Our target is a CENP-V/GFA domain-containing protein from Gammaproteobacteria.

Here is the target sequence: MNGKCLCGLTRFKLNIPRIRAYQCHCSLCRMQSGTASNLGTIVEAKDFEWQSGIHHIKSWVKDTGFTSDFCTNCGSPVPNKLRGMDFYWVPVGAMDASVQVEVVAHLCTNSKVNWVPIPLIATRYGDLPNVAEFIKKLNTF

And here is the starting minibinder: GKFFTEEQMAEFLISAAEVGLSPSQALELLAQIHVDQGDYTDEEWQRIYEKAAKRSPKFREAVKKEQ

Every structure we discuss is computed rather than measured, as is every verdict on whether a substitution strengthens binding, weakens it or leaves it alone.

We begin with F4Y and L30M, a pair that is superior by the score. Binder position 4, in a loop, lies against the target's Asp127 and Leu128 with either ring. Position 30, in the second helix, meets target Leu128 as either leucine or methionine. The partners stay the same, so the contacts don't explain the gain. Both substitutions enter the parent sequence, the best design so far, on which each trial builds.

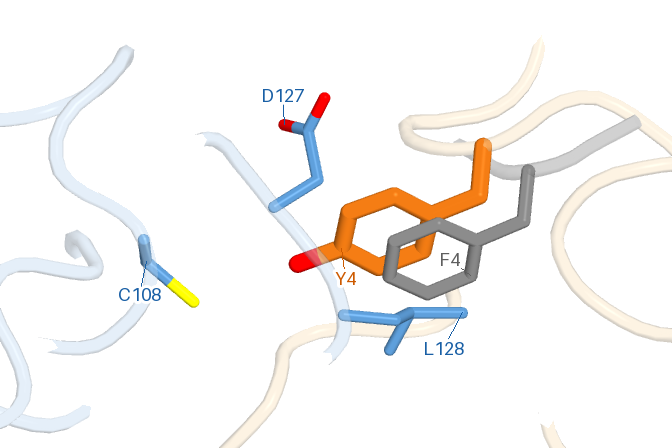
F4Y is shown with the old side chain in gray, the new one in orange, and target Cys108, Asp127 and Leu128 in blue. Only one of the repeated predictions is pictured each time, with dashes for its possible hydrogen bonds; the discussion ignores those that don't recur across predictions.

The second trial is L29Y, in the second helix, and predicted affinity decreases. Leucine only grazes a hydrophobic patch on the target, while tyrosine settles against its Ile42, Val131, Phe134, Ile135 and Phe141. That looks like a fuller fit, so the contacts leave the loss unexplained. We keep the parent sequence.

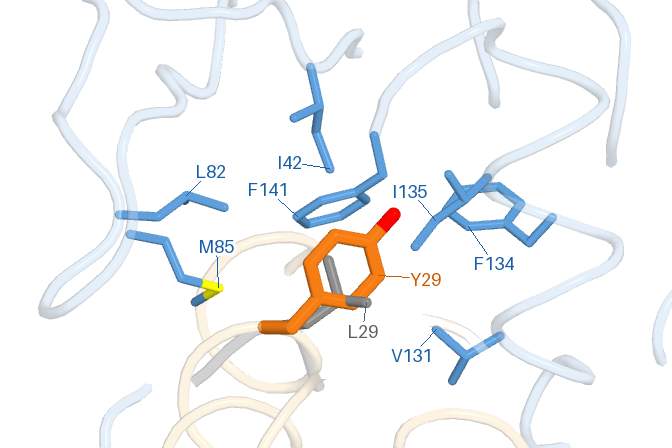
L29Y is shown among target Ile42, Val131, Phe134, Ile135 and Phe141.

Now take Y4F, L29Y and V35P together: the result is a large predicted gain. The restored Phe4 keeps the same partners. Tyr29 again meets target Ile42, Phe134 and Ile135, but this time also Leu82, Met85 and Phe87. In the loop after the second helix, Pro35 trades valine's contacts with target Cys108 and Leu128 for Leu28 and Phe66, and its backbone hydrogen-bonds to target Thr64. Proline restricts the backbone and may seat the binder in a way that suits the tyrosine, though we cannot divide the credit. All three substitutions carry forward.

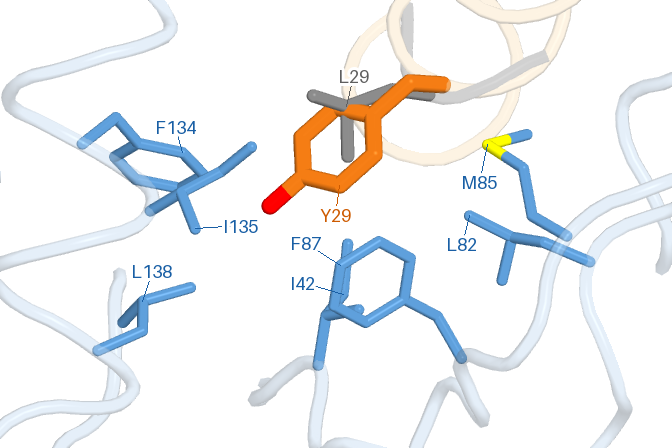
L29Y is shown with target Ile42, Leu82, Met85, Phe87, Phe134 and Ile135.

With A31E, P35T and Q37L, the design is far inferior by the score. No reliable bound arrangement emerges, so we have only the old contacts to reason from. Binder Ala31, in the second helix, sits against target Thr64 and Phe66, Pro35 shares that surface, and the loop residue Gln37 just brushes it. Crowding at 31 or a looser loop could be responsible. We keep none of these.

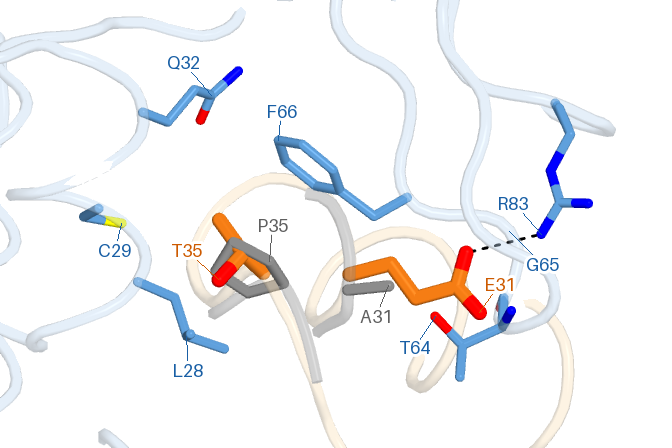
P35T and A31E are shown near target Leu28, Thr64, Gly65 and Phe66.

Next comes Q32S, and predicted affinity decreases sharply. From the second helix, the binder's Gln32 hydrogen-bonds to target Asn80 and the backbone of Thr67, while resting against Leu82 and Trp89. Serine retains only the Leu82 contact. It is polar too, but presumably too short to reach the partners of the glutamine amide.

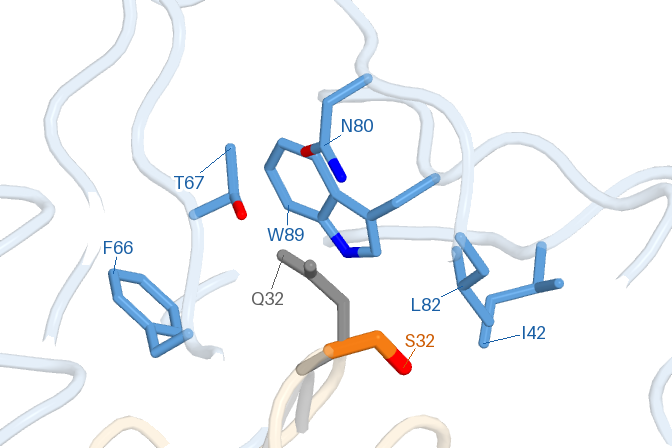
Q32S is shown with target Thr67, Asn80, Leu82 and Trp89.

The sixth trial combines I33L, P35E and D36R, for a large predicted loss. Leu33, at the end of the second helix, keeps target Tyr22, Leu107 and Phe134 but loses Pro129. Glu35 hydrogen-bonds to target Ser27 and the Leu28 backbone, giving up Phe66 and the bond to Thr64. In the same loop, binder Asp36 has a salt bridge with target Lys62, which positively charged arginine cannot make. The new hydrogen bonds apparently fail to cover what is lost.

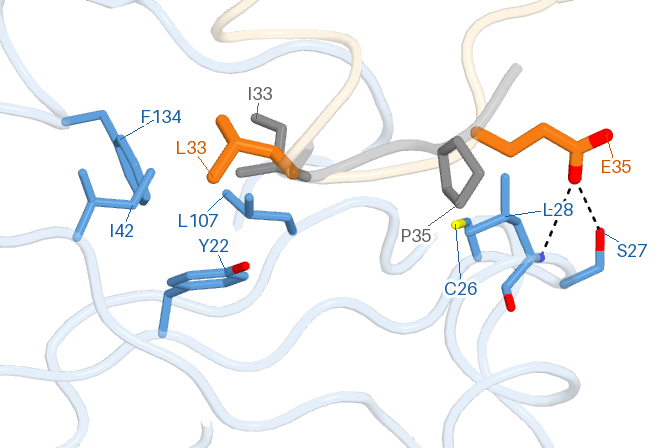
I33L and P35E are shown with target Tyr22, Ser27, Leu28, Leu107 and Phe134.

What about F4Y, E28Y and P35T? Predicted affinity decreases greatly. Tyr4 keeps target Leu128 but not Asp127. In the second helix, Tyr28 lies along target Thr64, Gly65 and Arg83, without glutamate's salt bridge to that arginine. Thr35 still touches target Leu28 and Phe66, but the backbone bond to Thr64 goes, and binder Asp36 parts from target Lys62. Losing those polar anchors is a plausible cause.

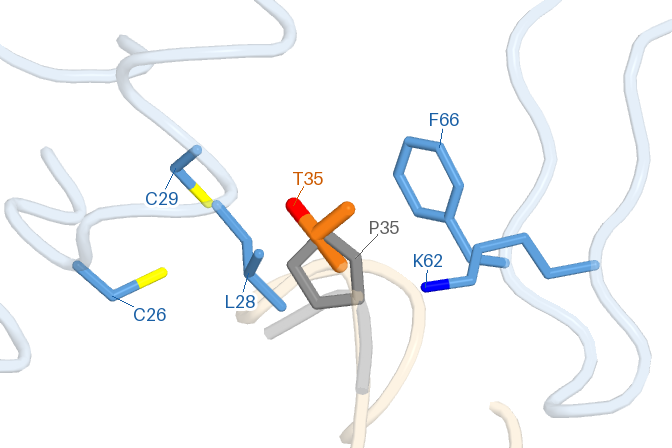
P35T is shown with target Cys26, Leu28, Lys62 and Phe66.

The combination of F4V, Q25E and M30A is also far inferior by the score. Val4 holds target Leu128 but loses Asp127, and Ala30 scarcely reaches Leu128. Glu25, in the second helix, stays against target Met85 but drops the hydrogen bond to the Gly84 backbone, perhaps because a carboxylate cannot donate one as glutamine can. Thinner packing and the missing bond may both contribute.

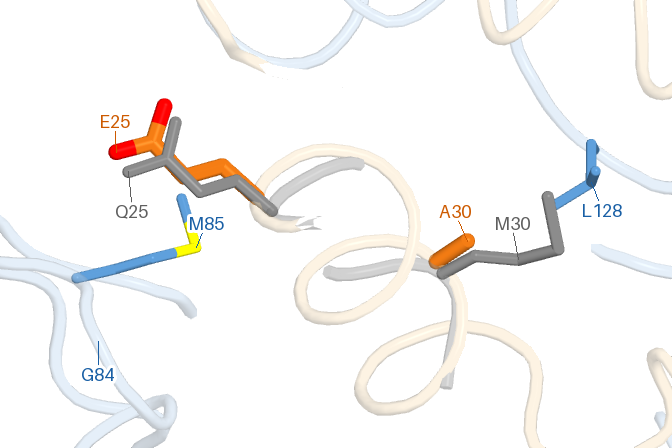
Q25E and M30A are shown with target Gly84, Met85 and Leu128.

L21V, Q25M and I33G together bring a large predicted loss, and the complex cannot be modelled with confidence. In the parent sequence, the loop residue Leu21 and the helical Gln25 both touch target Met85, while Ile33 nestles among target Tyr22, Leu107, Pro129 and Phe134. Glycine removes that hydrophobic side chain and tends to destabilize helices. That makes it a reasonable suspect, but this trial doesn't isolate it.

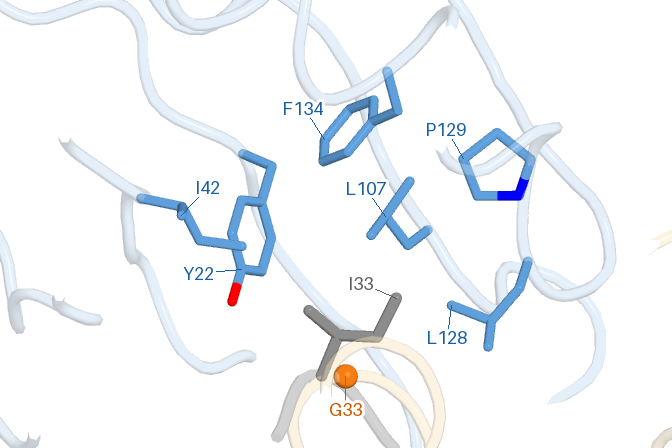
I33G is shown with target Tyr22, Leu107, Pro129 and Phe134.

In the tenth trial we have V19T, L21I and Y29M, and predicted affinity decreases steeply. Thr19, in the first helix, keeps valine's contact with target Ala132, and position 21 shifts from target Met85 to Ile135. Met29 reaches target Ile42, Ile135 and Phe141, but leaves Leu82, Met85, Phe87 and Phe134. A flexible chain may cover this patch less well than a broad ring. The parent sequence stands.

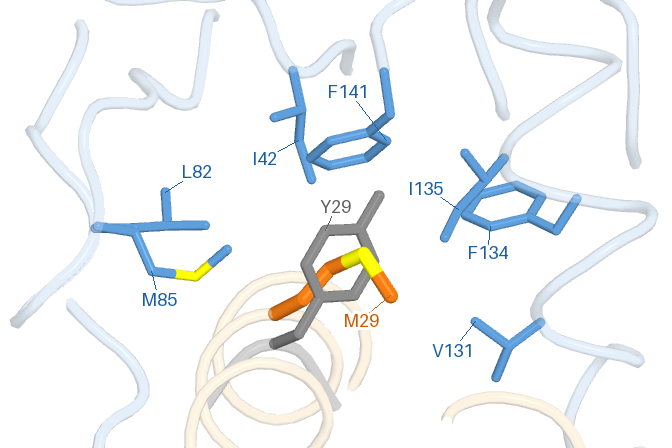
Y29M is shown among target Ile42, Leu82, Met85, Phe134, Ile135 and Phe141.

Now consider F12W, in the first helix: predicted affinity increases. Tryptophan rests on target Leu128 and Val131, just as phenylalanine does, and binder Ile33 actually loses touch with target Leu107 and Pro129. The larger ring may bury the same hydrophobic partners more fully, although the contacts alone don't show that. Trp12 joins the parent sequence.

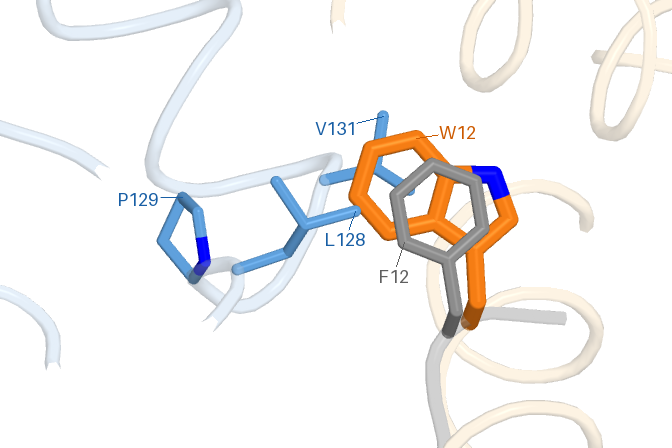
F12W is shown beside target Leu128, Pro129 and Val131.

Y29L returns position 29 to its starting residue, and it is inferior by the score. Tyrosine spans target Ile42, Leu82, Met85, Phe87, Val131, Phe134 and Ile135, whereas leucine only skims Ile42, Leu82 and Val131. Remember that the second trial favored leucine. The value of the ring seems to depend on the rest of the binder, which now differs at positions 4, 12 and 35. Tyr29 stays.

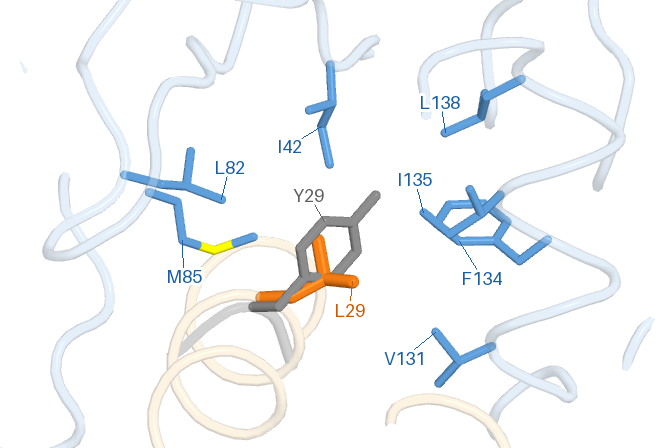
Y29L is shown among target Ile42, Leu82, Met85, Val131, Phe134 and Ile135.

With D36S, we get a predicted loss. Serine forms backbone hydrogen bonds to target Lys62 and Thr64, and it removes a negative charge that lies close to target Asp63. But it also gives up the salt bridge to Lys62. That attraction appears to outweigh the nearby repulsion, a reading consistent with the earlier trial containing D36R.

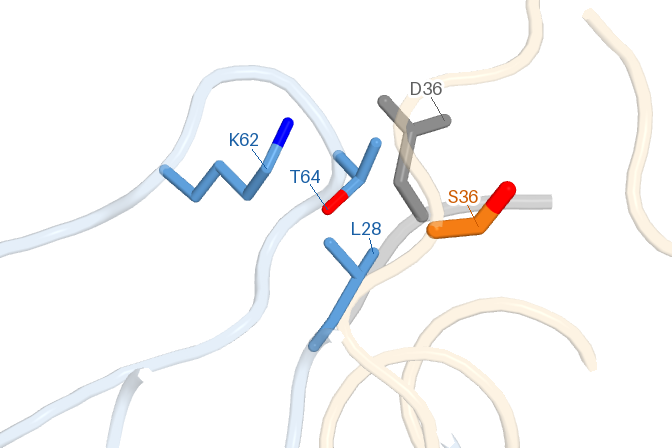
D36S is shown with target Leu28, Lys62 and Thr64.

The next substitution, Q32H, is far inferior by the score. Histidine keeps the hydrogen bond to target Asn80 and touches Thr67 and Leu82, yet loses the bond to the Thr67 backbone and the contact with Trp89. Serine lacks those as well, which suggests that this site needs glutamine's particular reach and amide geometry.

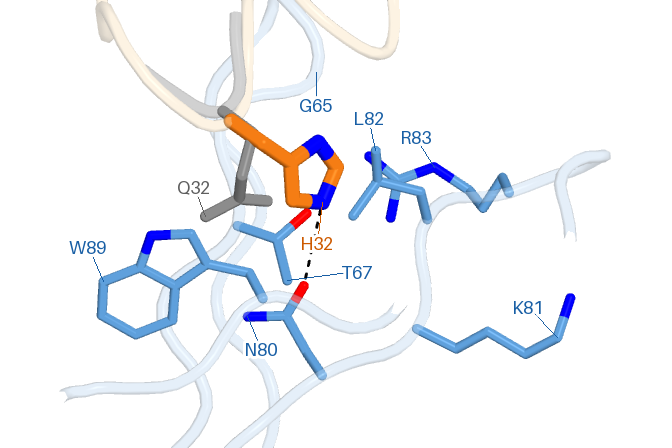
Q32H is shown with target Thr67, Asn80, Leu82 and Trp89.

For A31Q on its own, predicted affinity decreases sharply. Glutamine touches target Thr64 and Gly65 and adds a hydrogen bond to the Thr64 backbone, but loses alanine's contact with Phe66. Farther away, binder Phe3 leaves target Leu28, and binder Gln8 loses its hydrogen bond to target Asp127. The longer side chain may be nudging the whole binder out of place.

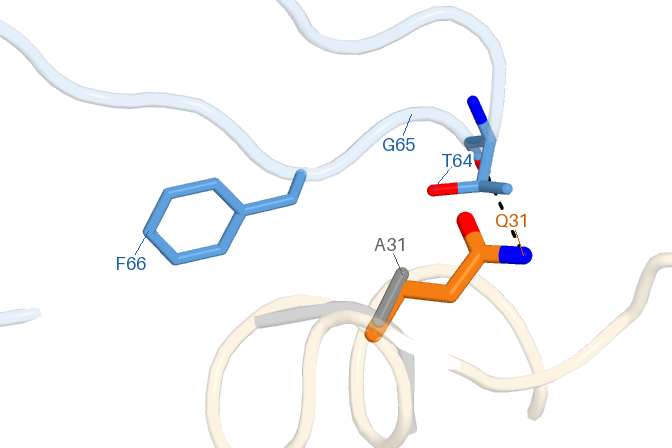
A31Q is shown beside target Thr64, Gly65 and Phe66.

Put Q8R, Q25F and Y29L together, and the predicted loss is large. Arg8, in the first helix, replaces a hydrogen bond to target Asp127 with a salt bridge and bonds to the backbones of Leu128 and Pro129. Phe25 meets target Met85, Phe87 and Phe141 but forfeits the Gly84 bond. Leu29 retains only target Ile42 and Phe134. Y29L alone is already unfavorable in this parent sequence, so it probably contributes; the other two effects cannot be separated.

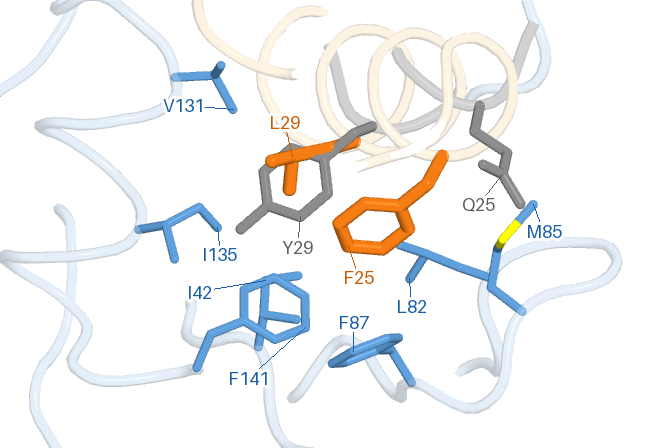
Y29L and Q25F are shown with target Ile42, Leu82, Met85, Phe87 and Phe141.

E28L with A31I is far inferior by the score. The binder's new Leu28 keeps glutamate's neighbors on the target, Gly65, Arg83 and Met85, but has no charge for the salt bridge. Ile31 adds target Gly65 to alanine's partners, while binder Pro35 loses its bond to target Thr64. Both the missing charge and extra bulk at 31 would fit what we have seen, and neither substitution is kept.

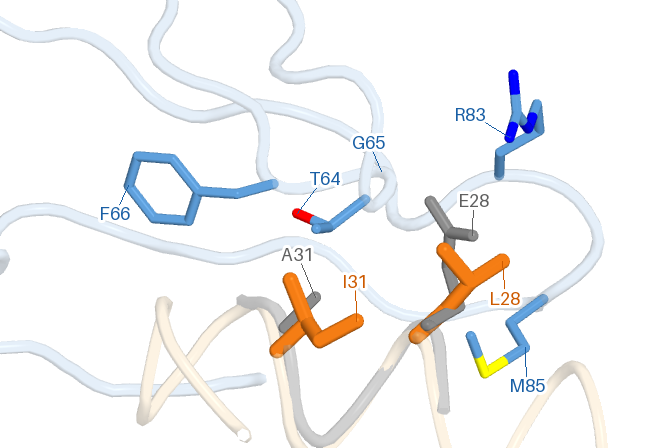
E28L and A31I are shown with target Thr64, Gly65, Phe66, Arg83 and Met85.

The best design therefore carries F12W, L29Y, L30M and V35P. It is far superior to the start by the score, and its interface is predicted with confidence.

Here is its sequence: GKFFTEEQMAEWLISAAEVGLSPSQALEYMAQIHPDQGDYTDEEWQRIYEKAAKRSPKFREAVKKEQ

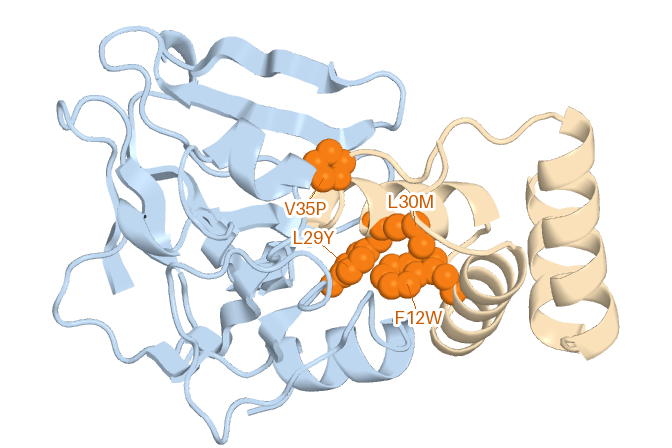
The whole final complex is shown with the target in pale blue, the binder in pale orange, and side chains that differ from the start as orange spheres.

So what does this target want from a binder? The predictions favor broad hydrophobic coverage: Trp12 on target Leu128 and Val131, and Tyr29 across the patch around target Ile42, Leu82 and Phe134. That tyrosine helps only in designs that also have Phe4 and Pro35, with the proline against target Leu28 and Phe66. Binder Met30 and Ile33 add nonpolar contacts, though neither is tested alone.

The predictions also favor precise polar partners: binder Gln32 for target Thr67 and Asn80, and an acidic residue at 36 for target Lys62. Combined substitutions suggest, less firmly, keeping Glu28 for target Arg83 and Gln25 for the target's Gly84 backbone. They argue against enlarging the binder's Ala31, replacing its Gln32, or trading away those salt bridges, even when the substitution offers a new contact in return.